Fitting an antibody to the helix and strand of a MIP18-like domain

A helix that mixes charged side chains with very small ones poses an awkward chemical problem. A binder has to cover the low, flat patches without burying a charge that has no partner, and a neighboring strand adds both greasy side chains and polar backbone. This was the surface offered by a MIP18 family-like domain-containing protein from Chloroflexota, and the binder was an antibody Fv.

Target sequence: MSIENAIADLTSRIQGASPDAVIRIKQRNSEEATIRVYAPADHESTIKEIVQPITLSLLTENDLDVQVLVYDIATSLPPEE

Starting design: VH: EVQLVESGGGVVQPGGSLRLSCAASGFTFSDYFMHWVRQAPGKGLEWVSVIGLNSGYSYYADSVKGRFSISRDDSKNSLYLQMNSLRTEDTALYYCAKQEVTFDEEDWKFHYWLDVWGQGTTVTVSS VL: QSVLTQPPSASGTPGQRVTISCSGSSSNIGYSGANWYQQLPGTAPKLLIYSNNKRPSGVPDRFSGSKSGTSASLAISGLQSEDEADYYCAAYVGGNTWVFGGGTKLTVL

The two are predicted to dock like this:
């Protein structure tokens, strides 16, 4: 599995859980990336519950280090796209 | 060689149901998002639906939302489209397509495209 | 009801350069760029340009793509009779959906 397909899967699930979320991705190399999610605060726990088992499996089964960080969109401005 | 082969098209009455299939070969099917795209006779391409990995979730065009259901069976390398409450405007050639993705270092964004298409299967909805 | 706007037709003579425009928005072309599909008469669509300006293997270099802001352009130089086809721009839309342009019928005179 490529990191790009893994990131596409994670972002797709995050937007399913939080349709108005703003997502910013920093891919550092073919094996490491950070996904920053700006979403309503009451969606944070749902997003983390969805992504945590997937990011763990990516690390342990595919050697892909994908970090998902969730920010409250009401108090944090997403960086420019 | 990557191949996608659609089947299950036919003629149905309005309000009827039909299930389309797409058999995939030549790639690791479970690693890729898969799409349905349709083309009404003499018209352009219209995106219909996408399904993500491990059947995690699916997205639909507004024109089919609530009536169509996309699914996949990774053990059979197969994609499906269940079409219910069919209407005459659903008459079209239905293609399946494979999504690709890259991270573009020039703009630091992900870019997506449909790199391989099937030949399509025809659905006709008429009285 | 496409959210990507293409001219419905274009034409040129052999050897000419022809361009096809695609006007979108910040939520589609501005978000993740554009890709282009060629559909020869009676055939399935085929990927022509991906990631704004990249050609898959087997596509001649007389096909080129570009993006400016929320708009994209396909250029065909050295026009040939076999280029007579329908051309579609397409884009990923933020929120996991897709959109196609209405298509441009290219006629080679």

The structures and binding outcomes here were all predictions, with no affinity measurements behind them. HC and LC mark the antibody's heavy and light chains, each numbered sequentially, and residues without either label belong to the target.

In the starting model, HC F33, HC L53, HC Y57, HC Y59 and LC N96 lay along the helix between A8 and G16. The third heavy-chain loop reached from E4 and N5 across to I25 and Q27 on the strand. Each variant was compared with the baseline, the best design up to that point.

HC L53E was predicted to impair binding severely. The leucine, in the second heavy-chain loop, had rested against D9 while its backbone hydrogen-bonded to R13. The variant could not be placed reliably, but glutamate would probably have put a negative charge beside an aspartate where a nonpolar side chain had fitted.

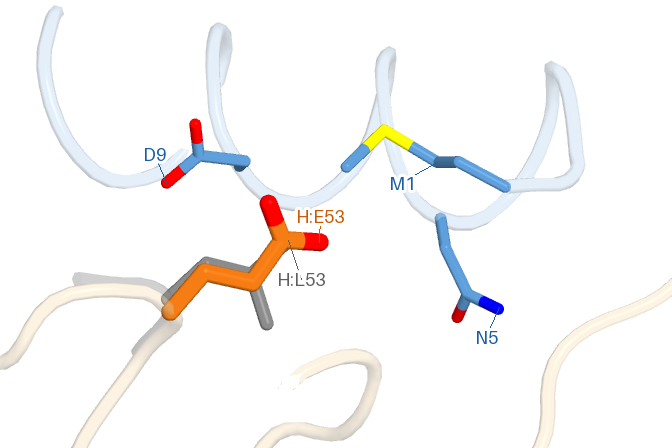
HC L53E laid onto the earlier design's pose near M1, N5 and D9, with the old side chain gray, the new one orange and target residues blue. Here and below, any dashes link polar atoms that lie close in one sampled model; the text counts only contacts that most of the models share.

With HC F103I, predicted affinity was lower. The phenylalanine in the third heavy-chain loop had leaned on Q27. Isoleucine replaced a flat ring with a branched chain, and without a trustworthy model of the complex, the cause of the loss stayed unclear.

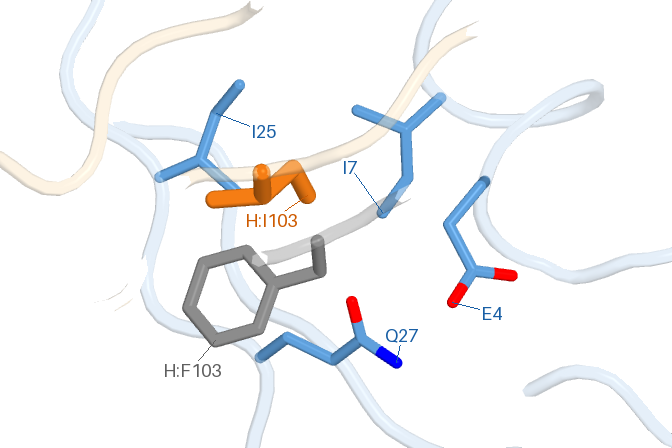
HC F103I near E4, I7, I25 and Q27.

HC F33Y was strongly disfavored by the calculation. This ring in the first heavy-chain loop had covered A8, D9 and S12. Tyrosine adds only a hydroxyl, yet the binding mode became uncertain, suggesting a snug site with little room for an extra polar atom.

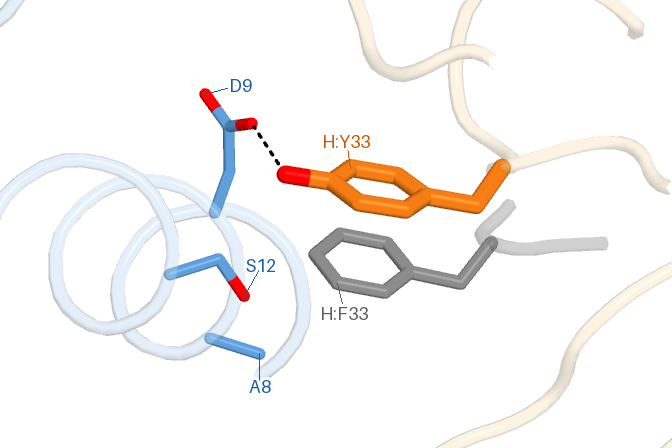
HC F33Y beside A8, D9 and S12.

Together, HC G56Q and HC Y57I were predicted to diminish binding sharply. The glycine had grazed R13 and the tyrosine had lain against it, as aromatic rings often do with arginine. No dependable pose emerged. Losing either the ring or the glycine's backbone freedom could have been responsible.

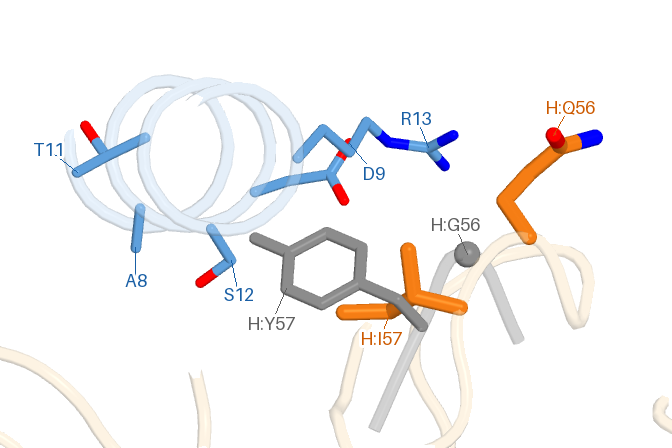
HC G56Q and HC Y57I along the helix from A8 to R13.

HC W108G was predicted to improve binding, and it became the baseline. The tryptophan had only brushed Q27, and the glycine made no lasting target contact. With no new interaction to explain the gain, one possibility is that removing a bulky, underused ring let the third heavy-chain loop settle more easily.

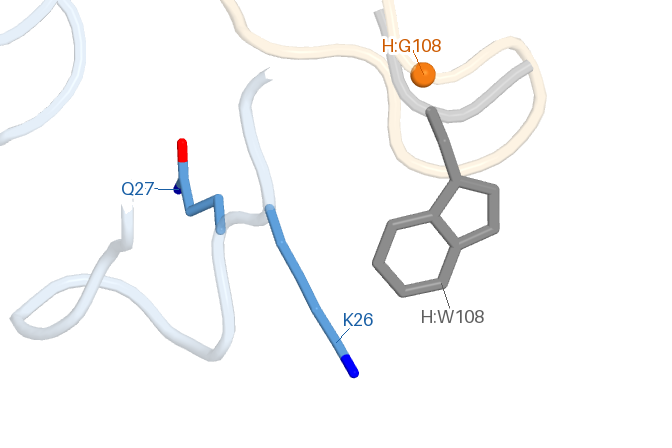
HC W108G near K26 and Q27.

The variant combining HC Y112W and LC Y31W was far inferior by the score. The tyrosines had made glancing contact with A8 and Q15, respectively, and the new complex could not be modelled with confidence. Either larger ring may have crowded the helix.

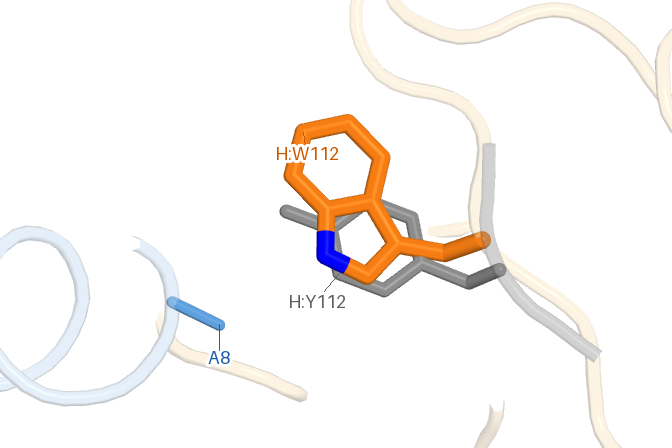
HC Y112W near A8.

Predicted affinity was much lower for HC D31E with HC F33G. The glutamate preserved the aspartate's contact with M1, including a hydrogen bond to its backbone, but the glycine no longer covered A8, D9 and S12. HC Y57 picked up D9 and S12 while leaving G16. The missing ring seemed the likelier cause, although the mutations were not separated.

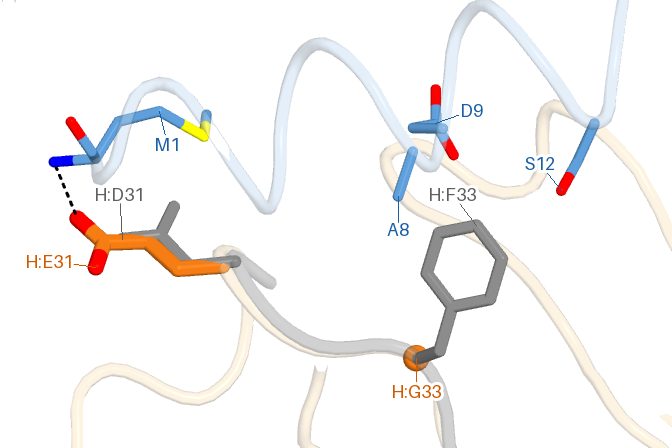
HC D31E and HC F33G with M1, A8, D9 and S12.

The calculation heavily disfavored HC L53H. Leucine's contacts with D9 and R13 gave way to an unresolved pose. Histidine is usually uncharged, so repulsion alone could hardly explain both substitutions here. More plausibly, the site suited leucine's shape and nonpolar surface.

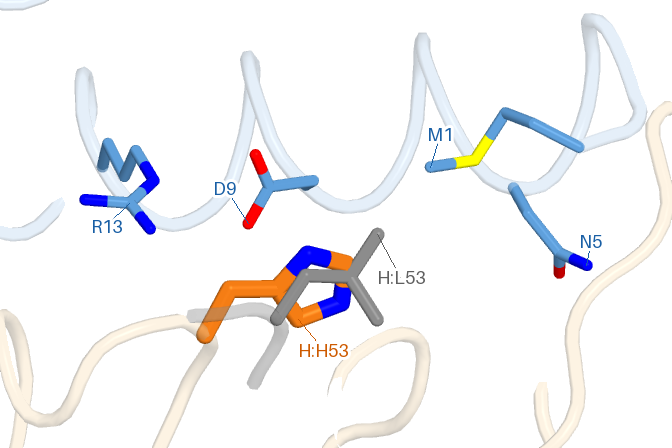
HC L53H near M1, N5, D9 and R13.

HC E106D with HC K109L was predicted to boost binding, and both were carried forward. Neither position in the third heavy-chain loop touched the target consistently before or after. The lysine's salt bridge to E81, seen in the starting model, was already absent from the baseline. The contacts did not account for the gain.

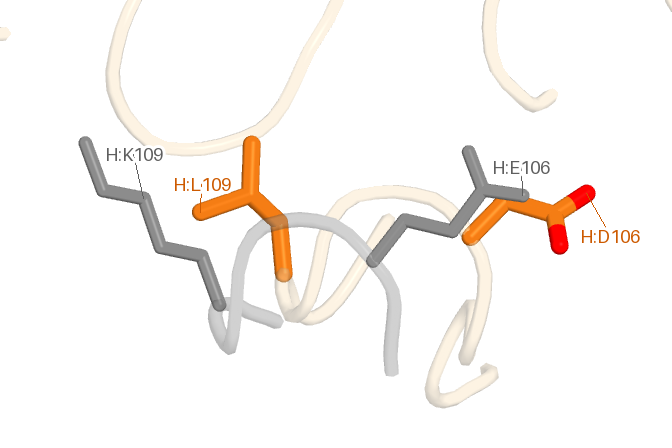
HC E106D and HC K109L, with no target residue close enough to draw.

Pairing HC F110L with LC G94R was favored by the calculation, and this became the baseline. The phenylalanine had touched E4, I7 and I25. Leucine kept the isoleucines and exchanged E4 for A8, a good chemical match for the nonpolar patch between helix and strand. In the third light-chain loop, arginine hydrogen-bonded to the A21 backbone where glycine had made no stable contact. HC Y32 also reached N5, HC F103 reached I25, and LC Y92 replaced LC N96 in bonding to Q15. Either mutation could have supplied the benefit.

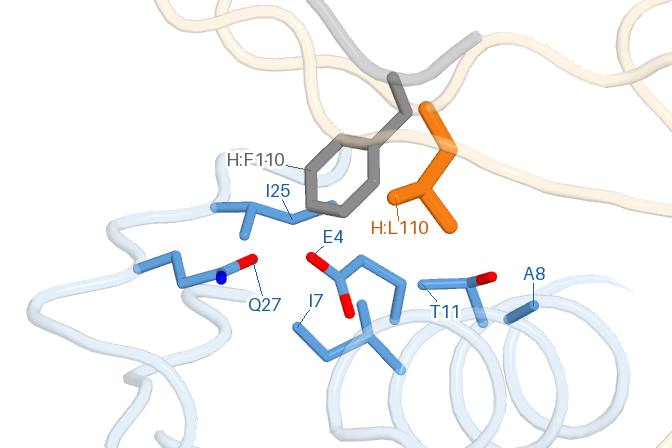
HC F110L among E4, I7, A8, T11, I25 and Q27.

HC V101F with LC N96S was predicted to impair binding greatly. Valine had sat against E4 and N5, whereas phenylalanine met E4 and A8. The shorter serine lost asparagine's hydrogen bond to the S12 backbone and merely skimmed S12 and Q15. HC G108 gained a backbone hydrogen bond with I25, but contacts to M1 and A21 disappeared. Extra bulk at one end of the helix or lost reach at the other may have shifted the fit.

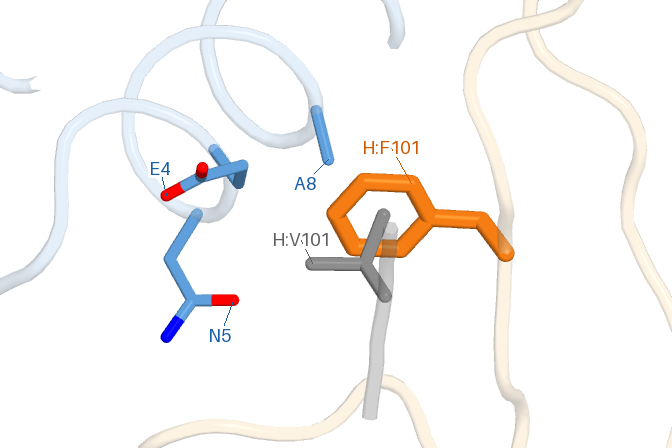
HC V101F beside E4, N5 and A8.

Predicted affinity was lower with HC Y112Q. The tyrosine had lightly touched A8 and T11, and glutamine held on to neither. Backbone hydrogen bonds formed elsewhere, but HC Y32 left N5 and LC R94 let go of A21. The ring may have helped support its loop despite touching so little of the target.

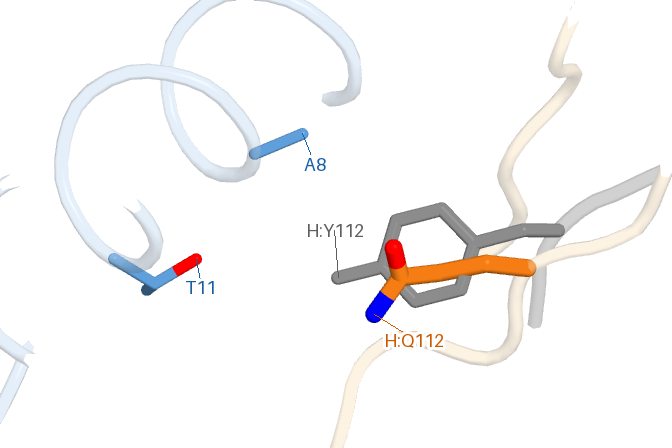
HC Y112Q near A8 and T11.

HC Y112L with LC R94N left predicted binding about the same, so the baseline stood. Leucine also lost the light contacts with A8 and T11. Asparagine bonded to Q15 in place of arginine's bond to A21, and LC N96 regained Q15. Leucine may have been an adequate nonpolar support, or the new bonds may have offset its cost.

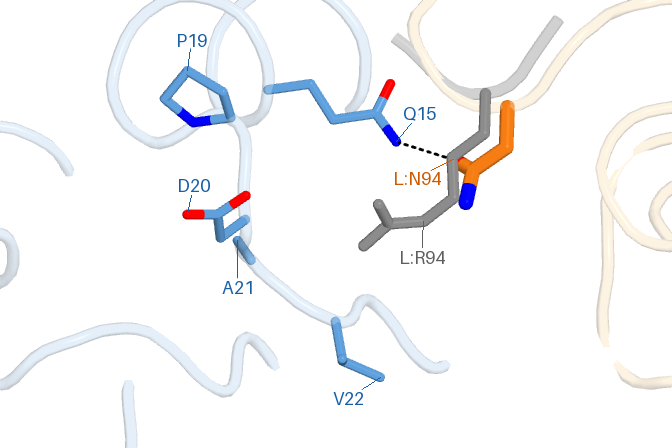
LC R94N near Q15 and the stretch from P19 to V22.

Combining HC D31L and HC V101M was predicted to diminish binding substantially. Leucine still touched M1 and its backbone bonded to N5, but aspartate's hydrogen bond to M1 was gone. Methionine traded valine's E4 and N5 contacts for A8, which HC L110 lost, and the A21 bond vanished again. A longer side chain at HC position 101 may have displaced its neighbors, though the missing aspartate could also have mattered.

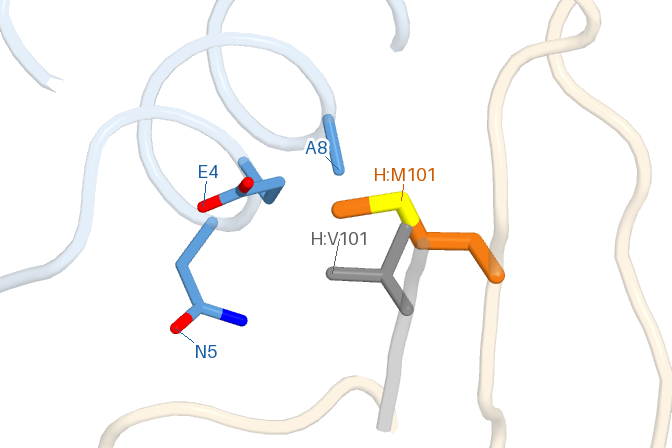
HC V101M beside E4, N5 and A8.

HC F103L made no appreciable difference to predicted affinity and was not kept. Leucine met I25 and Q27 just as phenylalanine had, suggesting that an aromatic ring was dispensable. New hydrogen bonds to N5, Q15 and I25 came with the loss of the HC Y32 contact and the A21 bond.

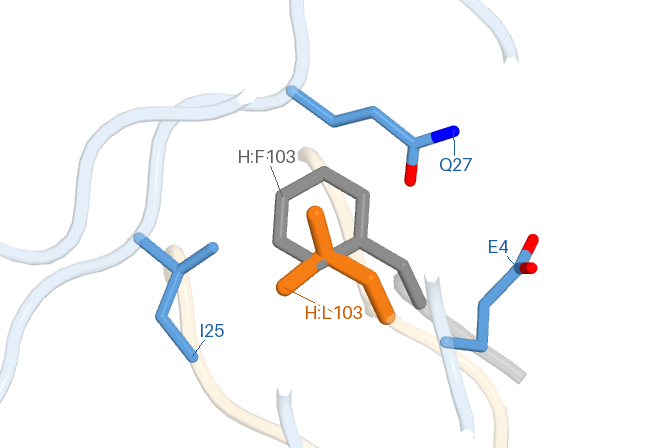
HC F103L near E4, I25 and Q27.

HC F103V was superior by the score and was adopted. Valine retained I25 and Q27. The HC G108 backbone bonded with that of I25, the HC D31 backbone bonded to N5, and HC L109 reached R24, while HC V101 lost N5. Unlike the leucine variant, this one kept the A21 bond. A smaller side chain may have let the loop approach the strand without disturbing other contacts. The similar isoleucine had been disfavored, however, on an earlier baseline, so size offered no simple rule.

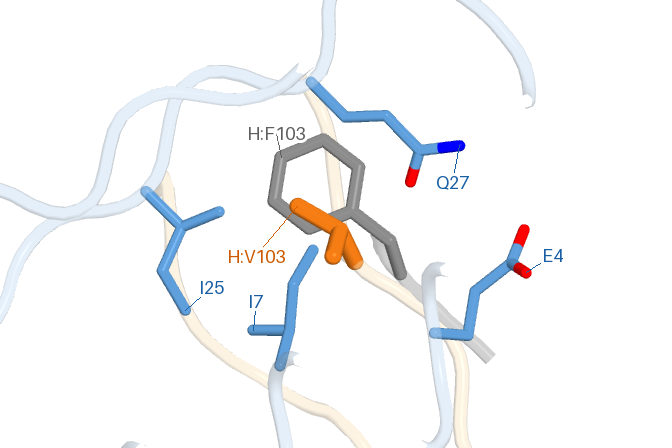
HC F103V near E4, I7, I25 and Q27.

That variant was the best overall, with a confidently modelled interface and predicted binding far better than at the start. It carried HC F103V, HC E106D, HC W108G, HC K109L, HC F110L and LC G94R.

Final design: VH: EVQLVESGGGVVQPGGSLRLSCAASGFTFSDYFMHWVRQAPGKGLEWVSVIGLNSGYSYYADSVKGRFSISRDDSKNSLYLQMNSLRTEDTALYYCAKQEVTVDEDDGLLHYWLDVWGQGTTVTVSS VL: QSVLTQPPSASGTPGQRVTISCSGSSSNIGYSGANWYQQLPGTAPKLLIYSNNKRPSGVPDRFSGSKSGTSASLAISGLQSEDEADYYCAAYVRGNTWVFGGGTKLTVL

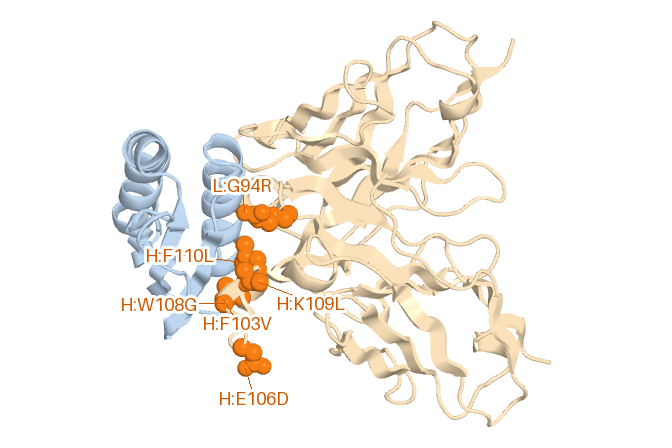
The final complex, with the target pale blue, the binder pale orange and side chains that differ from the start shown as orange spheres.

Along this target's helix, the predictions favored a close fit: phenylalanine at HC 33 over A8, D9 and S12, leucine at HC 53 against D9, and, on evidence from paired mutations, tyrosine at HC 57 against R13 and a compact valine at HC 101. Toward the strand, they favored modest nonpolar side chains, with valine at HC 103 and leucine at HC 110 sharing I25, and glycine at HC 108, whose backbone bonded to that residue. The light chain supplied polar partners, with LC N96 at S12, LC Y31 and LC Y92 at Q15, and LC R94 at the D20 and A21 backbone.

The calculations argued against polar replacements at HC 33 and HC 53 and against glutamine at HC 112. Variants that enlarged HC 101 or introduced tryptophans beside the helix also fared badly, though always with a second mutation present. New hydrogen bonds appeared in disfavored variants too, so the predictions favored gaining contacts on the strand while preserving the fit on the helix.